HU-beta is a small bacterial protein that binds and bends DNA. The site considered here spans its N-terminal helices, one face of its β-sheet with the adjoining arm, and its short C-terminal helix.

Target sequence: MNKSELITAIAERSELTKADAGRALDALMEIVKDRLKHNEDVALVGFGTFTARKRAARTGRNPRTNEEIKINASNVPAFKAGKALKDHLN

The starting design was a 66-residue minibinder with two helices: SDEDLTKLSIKELFKVLDEASKEMNKIADKDDNGEDISDDDEKRAIAILEEIIEVIVLLIIKIADQ

Folding the sequences together gives this model.
Amino acid sequence: MNKSELITAIAERSELTKADAGRALDALMEIVKDRLKHNEDVALVGFGTFTARKRAARTGRNPRTNEEIKINASNVPAFKAGKALKDHLN
Amino acid sequence: SDEDLTKLSIKELFKVLDEASKEMNKIADKDDNGEDISDDDEKRAIAILEEIIEVIVLLIIKIADQ
């Protein structure tokens, strides 16, 4: 996970500065997270599809402290592998 | 310390993608199994999502360079 070297590679292929490539990667991260937050799939043709699993709102209890807590609804990411991933693993 | 993914082969990167995907899906599947998804689980799932995105971008670059 050397993000700096990934950013450099993006900049070299796109004719962007490293600063602009870094902003583009950050924007991609935020777009995917935002789509999943709104329960919208993100399909990357050839690699797979990001989906969201809804985590229902509930009242929970911390098992260590036994304190009651409110747990808001949220979305948890999941990923469905596409053909390219399956082909390279088999 | 984390390994530099940019040095991995295409085959190794697909393996990283598969393993990361399985780990993230295990967290998501807790809800289907009647298990609680903790705040730490959610944070970990989001961190894995970011890693998967980085691996896919890197795979696109490496495949295009072939």

All structures and outcomes below were predicted by a model, so they are plausible but untested by experiment. Each mutant was built on the current lead, the best design so far, and compared with it. Changes always name binder residues.

## Mutant 1

In Met24Leu/Asp32Gly/Glu51Tyr/Glu54Met, the original Met24 lay on target Pro77, Ala78 and Phe79, and Asp32 paired with target Arg53. Glu51 grazed target Met1, while Glu54 met target Leu6 and Met29.

The calculation had no clear preference, so the starting design stayed. Tyr51 and Met54 added packing around target Met1, but Leu24 lost target Phe79 and Gly32 lost the salt bridge. Gains and losses may have cancelled.

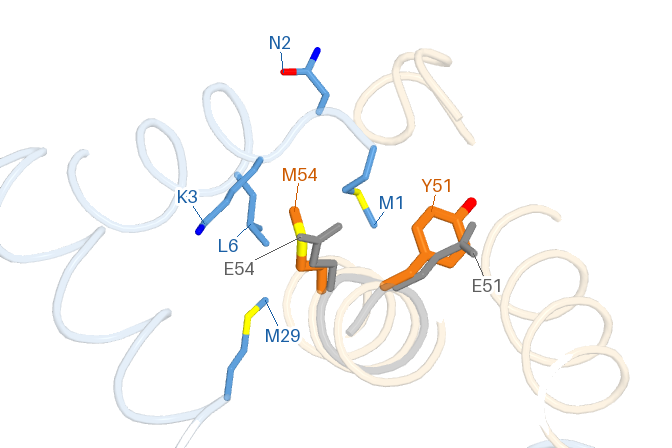
Glu54Met and Glu51Tyr near target Met1, Lys3, Leu6 and Met29, with old side chains gray, new ones orange and target residues blue. Here and below, any dashes link polar atoms that lie close in one sampled model; the description keeps to bonds found in a majority of the models.

## Mutant 2

Phe14Tyr/Ile46His/Glu50Asp/Ile61Leu altered both helices. Phe14 had rested on target Phe47, Leu85 and His88, Ile46 had brushed target Pro77, Asp50's predecessor had paired with target Lys33, and Ile61 had covered target Ala9 and Ile10.

Expected to be a stronger binder, this mutant became the current lead. Tyr14 and Asp50 kept the old partners, His46 settled onto target Pro77, and Leu61 also reached target Arg13. Broader packing probably helped, though no single change can be credited.

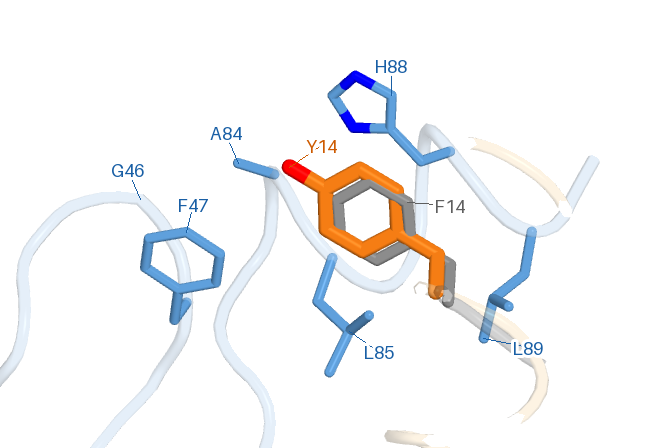
Phe14Tyr beside target Phe47, Leu85 and His88.

## Mutant 3

Before Leu17Phe/Asp36Glu/Glu42Gln, Leu17 touched target Leu85, while Asp36 and Glu42 formed salt bridges with target Arg58 and Arg55, respectively.

The calculation strongly disfavored this combination. Both bridges disappeared, and Phe17 reached target Phe79 as binder Ile56 lost it. The larger ring may have disturbed neighboring packing, so the lost bridges need not be the cause.

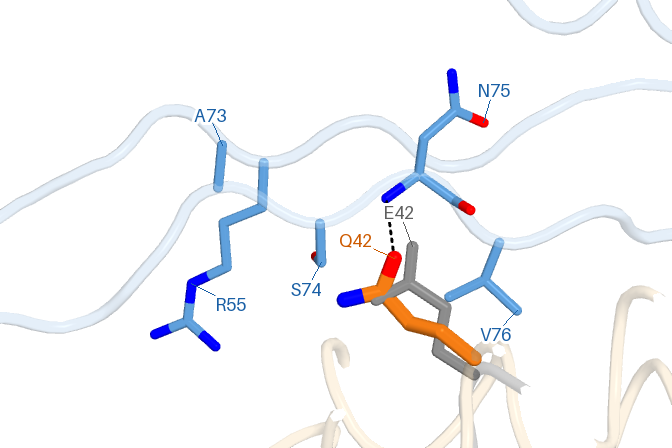
Glu42Gln near target Arg55 and Ser74.

## Mutant 4

Asp32Glu/Asp39Glu/Val57Trp lengthened the acids paired with target Arg53 and Arg55, and enlarged a valine lying against target Leu6 and Ile10.

A weaker binder was expected. Glu32 kept its bridge, but Glu39 had no lasting contact. Trp57 left target Leu6 and extended to target Ala24, Leu25 and Leu28, perhaps bringing more bulk than that space suits.

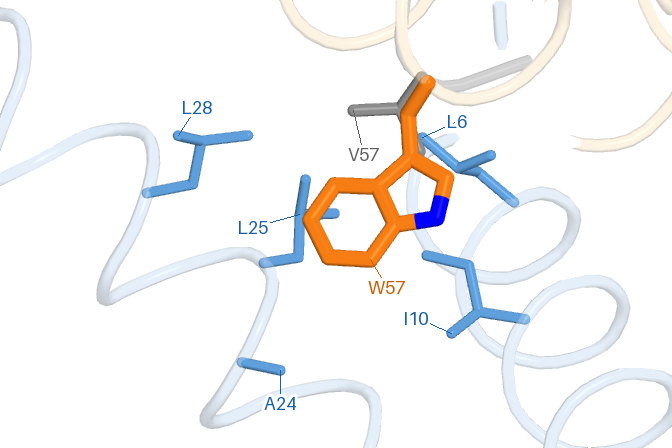
Val57Trp among target Leu6, Ile10, Ala24, Leu25 and Leu28.

## Mutant 5

Lys11Pro/Asp31Val replaced two charged residues that only skimmed target His88 and Lys54, respectively.

The pair was strongly favored by the calculation and carried forward. Val31 nestled against target Arg53, Arg55 and Val76, whereas Pro11 made no consistent contact. Arginine has a hydrocarbon stem, so even a basic patch can offer nonpolar packing. That may explain the gain, although proline could also have shaped the start of the binder's first helix.

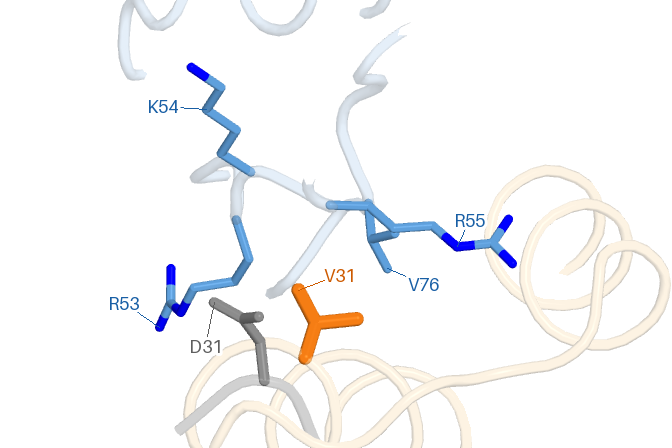
Asp31Val beside target Arg53, Arg55 and Val76.

## Mutant 6

Val31Ser/Ile37Trp/Asp39Tyr/Ala45Ile changed three residues contacting target Arg55, plus an alanine on target Pro77.

This mutant was expected to be a much weaker binder. Ser31 retained only target Arg55, and Tyr39 gave up salt bridges to target Arg55 and Arg58. Trp37 and Ile45 kept their packing partners, but position 37 lost a backbone hydrogen bond. A looser hold on the target's arm is a plausible cause.

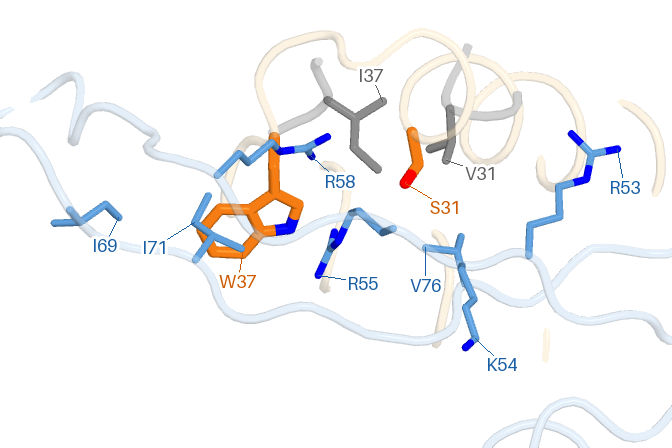
Val31Ser and Ile37Trp near target Arg53, Arg55, Arg58 and Val76.

## Mutant 7

Leu17Tyr/Ala45Arg put larger, more polar side chains where leucine had met target Leu85 and alanine had met target Pro77.

It was heavily disfavored by the calculation. The model could not place the binder reliably, leaving no new contacts to interpret. Crowding or burial of polar groups may have been responsible.

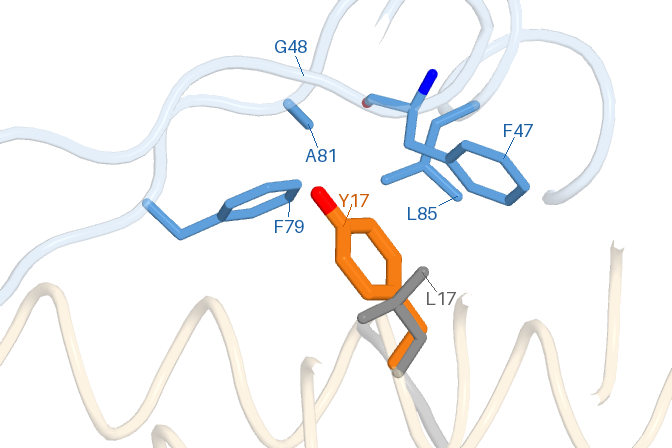
Leu17Tyr, overlaid on the current lead's pose, near target Phe47, Phe79 and Leu85.

## Mutant 8

Next came Glu3His/Asn25Trp/Ile53Ser. Glu3 had grazed the target's N-terminus, Asn25 had hydrogen-bonded to the backbone of target Phe79, and Ile53 had sat among target Leu28, Met29, Val32 and Phe50.

The expectation was a far weaker binder. Trp25 kept the hydrogen bond and added packing, and His3 remained peripheral, but Ser53 hardly reached the isoleucine's partners. Emptying that hydrophobic pocket probably outweighed the additions.

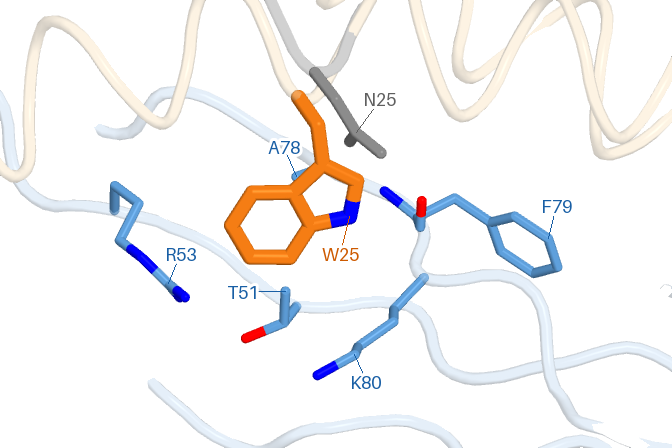
Asn25Trp beside target Thr51, Arg53, Ala78, Phe79 and Lys80.

## Mutant 9

Val31Ala/Glu54Arg trimmed the valine on target Arg53, Arg55 and Val76, and reversed a charge lying against target Met1, Lys3, Leu6 and Met29.

The calculation disfavored the pair. Ala31 made only glancing contact, while Arg54 kept the same neighbors. Lost packing and a positive charge near target Lys3 could each have contributed.

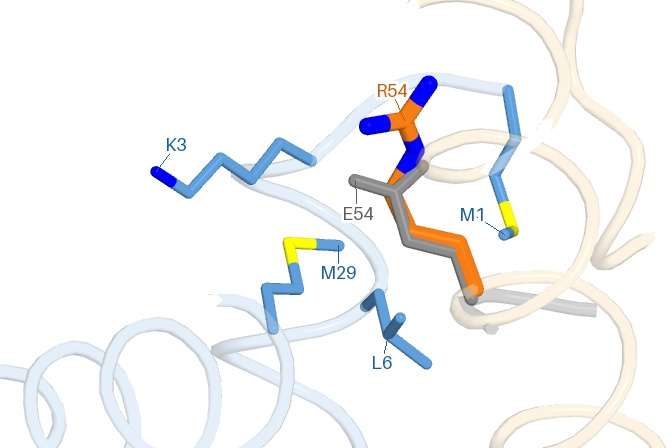
Glu54Arg among target Met1, Lys3, Leu6 and Met29.

## Mutant 10

Glu3Met/Ile60Leu replaced a glutamate loosely touching target Met1 and Asn2, and an isoleucine on target Phe47.

Predicted binding was about the same, and the current lead stayed. Met3 made a backbone-to-backbone hydrogen bond with target Asn2. Leu60 still covered target Phe47, suggesting that either aliphatic shape serves there.

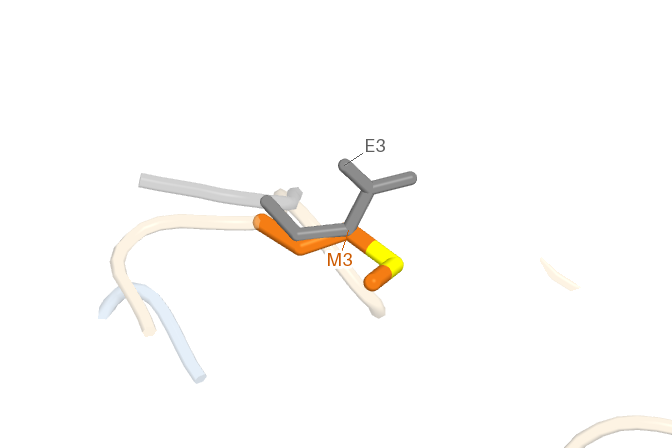
Glu3Met, with no target residue near enough to show.

## Mutant 11

Leu17Phe/Ala45Ile/Glu54Arg/Ile60Leu recombined earlier changes at residues touching target Leu85, Pro77, Met29 and Phe47, respectively.

Together they were expected to give a much weaker binder. Phe17 added target Phe79, Ile45 added target Val76 and Leu60 held its contact. However, Arg54 lost target Met29, and binder His46 lost target Asn75 and Pro77. Extra bulk may have displaced existing interactions.

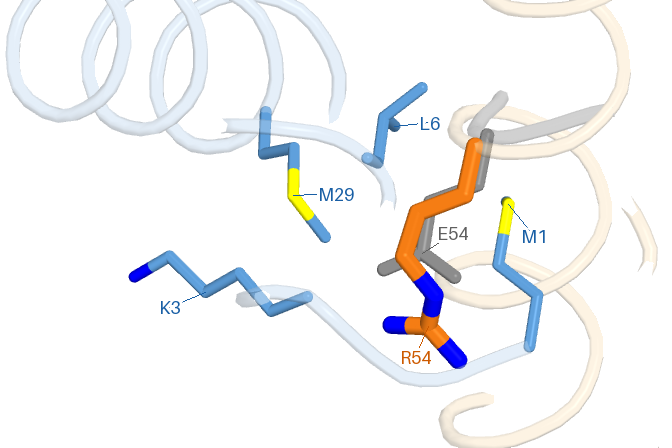
Glu54Arg near target Met1, Lys3, Leu6 and Met29.

## Mutant 12

Tyr14Phe/Asp36Leu/Glu42Arg/Leu61Ile restored two starting residues and removed two acids paired with target Arg55. In the current lead, Tyr14 hydrogen-bonded to target His88, and Leu61 reached target Arg13.

This set was disfavored by the calculation. All those interactions went, although Arg42 found the backbone of target Ala73. The reversions may have mattered, as may adding positive charge beside a basic arm.

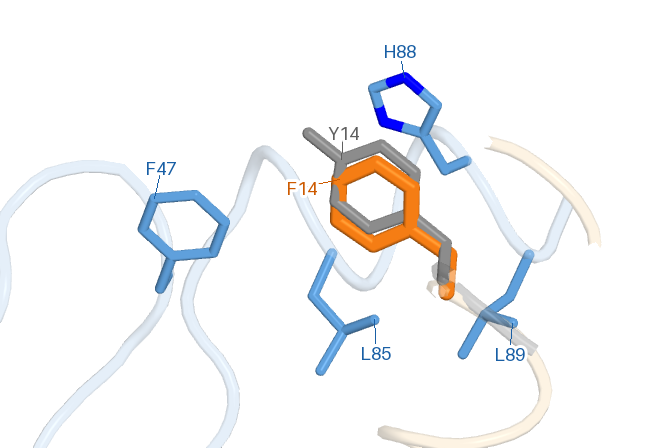
Tyr14Phe beside target Phe47, Leu85 and His88.

## Mutant 13

Met24Arg/Ile60Gln made two nonpolar residues polar. Met24 had lain along target Pro77, Ala78 and Phe79, and Ile60 against target Phe47.

A far weaker binder was predicted. Arg24 kept its partners and hydrogen-bonded to the backbone of target Ala78, while Gln60 scarcely met target Phe47. One hydrogen bond probably could not repay the lost packing and the cost of stripping water from a charge.

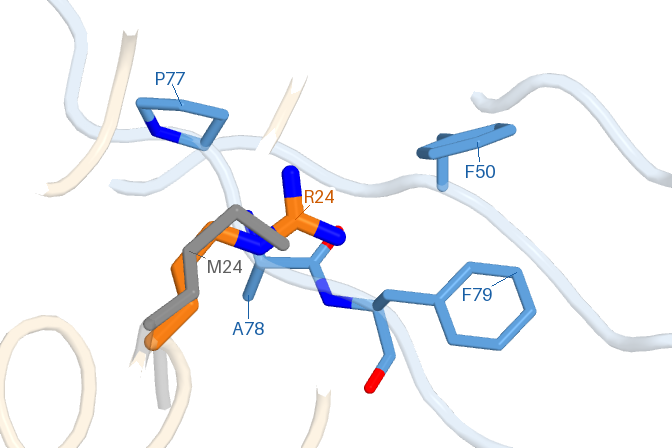
Met24Arg against target Pro77, Ala78 and Phe79.

## Mutant 14

Ala28Arg/Ala45Thr enlarged the alanines touching target Ala78 and Pro77.

The calculation neither favored nor disfavored it, so it was not kept. Arg28 hydrogen-bonded to target Thr51 and the backbone of target Val76, but its proximity to target Arg53 may have offset that. Thr45 stayed on target Pro77, where modest growth appeared tolerable.

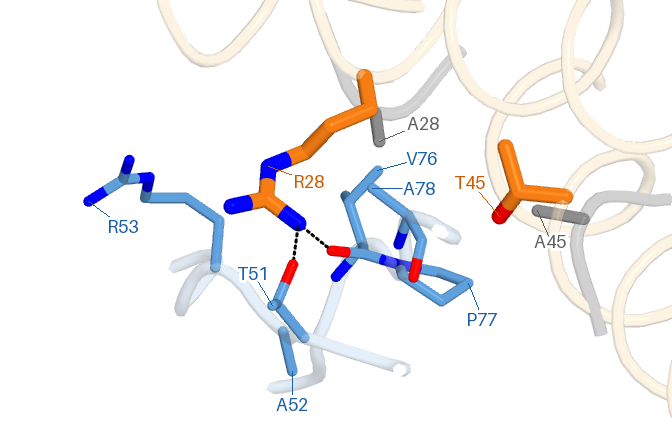
Ala28Arg and Ala45Thr near target Thr51, Arg53, Val76 and Pro77.

## Mutant 15

Asn25Gln/Ile52Gln changed the asparagine bonded to the backbone of target Phe79 and an isoleucine on target Phe50.

The result was expected to be a weaker binder. Gln25 lost the hydrogen bond, and Gln52 lay against target Phe50 and Phe79. The longer amide at 25 may have been misaligned, and the one at 52 poorly suited to nonpolar surroundings.

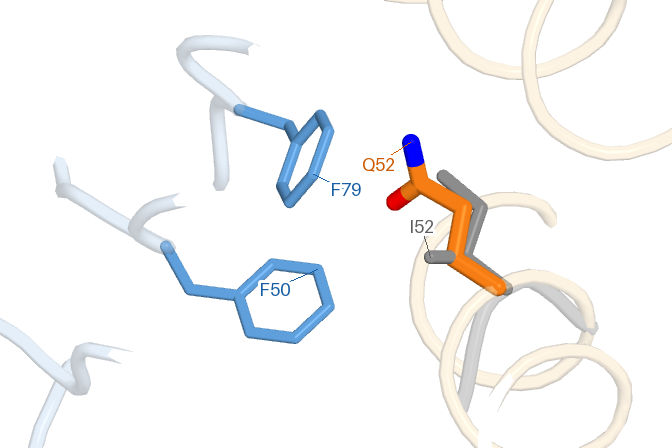
Ile52Gln beside target Phe50 and Phe79.

## Mutant 16

In Asp2Asn/Glu54Met/Val55Ile, the outgoing Asp2 and Val55 only brushed target Met1, while Glu54 lay against target Met1, Lys3, Leu6 and Met29.

The calculation favored this mutant, making it the current lead. Met54 exchanged target Met29 for Leu25, Ile55 packed against target Met1, and Asn2 remained marginal. Better hydrophobic coverage probably helped, a benefit that accompanying losses may have masked when Met54 appeared in mutant 1.

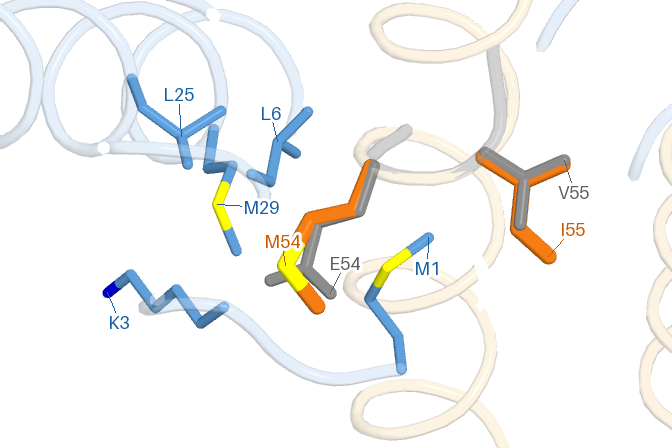
Glu54Met and Val55Ile near target Met1, Lys3, Leu6 and Leu25.

## Mutant 17

Leu5Met/Glu42Ser replaced a leucine on target Met1 and a glutamate that engaged target Arg55, Ser74 and Val76.

It was expected to bind about equally well and was not adopted. Met5 kept its partner, while Ser42 lost all steady contact. Glu42's interactions may therefore be dispensable, or new contacts from binder Ala28 and Val31 may have compensated.

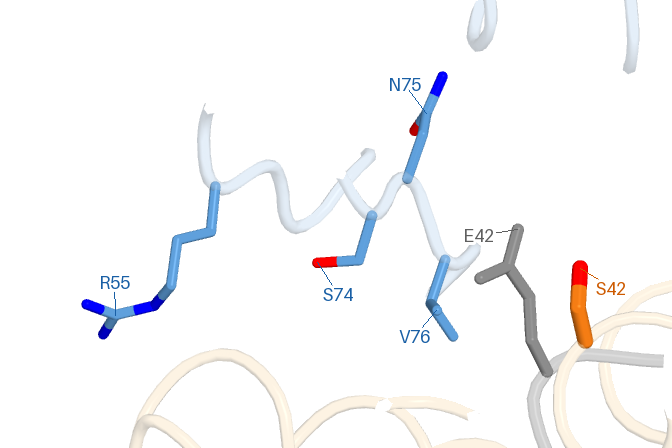
Glu42Ser near target Arg55, Ser74 and Val76.

## What the predictions favor

Mutant 16 was the best design overall and was expected to be a much stronger binder than the start. It combined the changes of mutants 2, 5 and 16.

Final sequence: SNEDLTKLSIPELYKVLDEASKEMNKIADKVDNGEDISDDDEKRAHAILDEIIMIIVLLILKIADQ

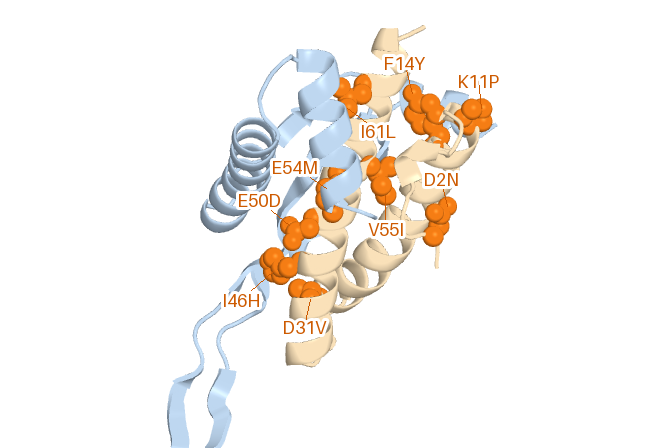
The final complex, with the target pale blue, the binder pale orange and side chains that differ from the start as orange spheres.

Because changes always came in groups, preferences at single positions are inferences. The predictions favor a continuous hydrophobic face, with binder Met24, Leu49, Ile52, Ile53, Ile56 and Ile60 covering the surface around target Phe47, Phe50 and Phe79. They also favor extending it with Val31 on the target's arm, Met54 and Ile55 at its N-terminus, and Leu61 along its first helix.

Polar groups fit at the rim, where binder Tyr14, Asn25 and His46 supplied hydrogen bonds, and acids at 32, 39, 50 and 65 met the target's basic residues.

The predictions argue against aromatic rings at binder positions 17 and 57, isoleucine or arginine at 45, and shrinking Val31. Also best avoided are arginine at 24, 42 or 54 and polar side chains at 52, 53 or 60. In the model, this target prefers snug nonpolar packing bordered by acids and well-placed hydrogen bonds.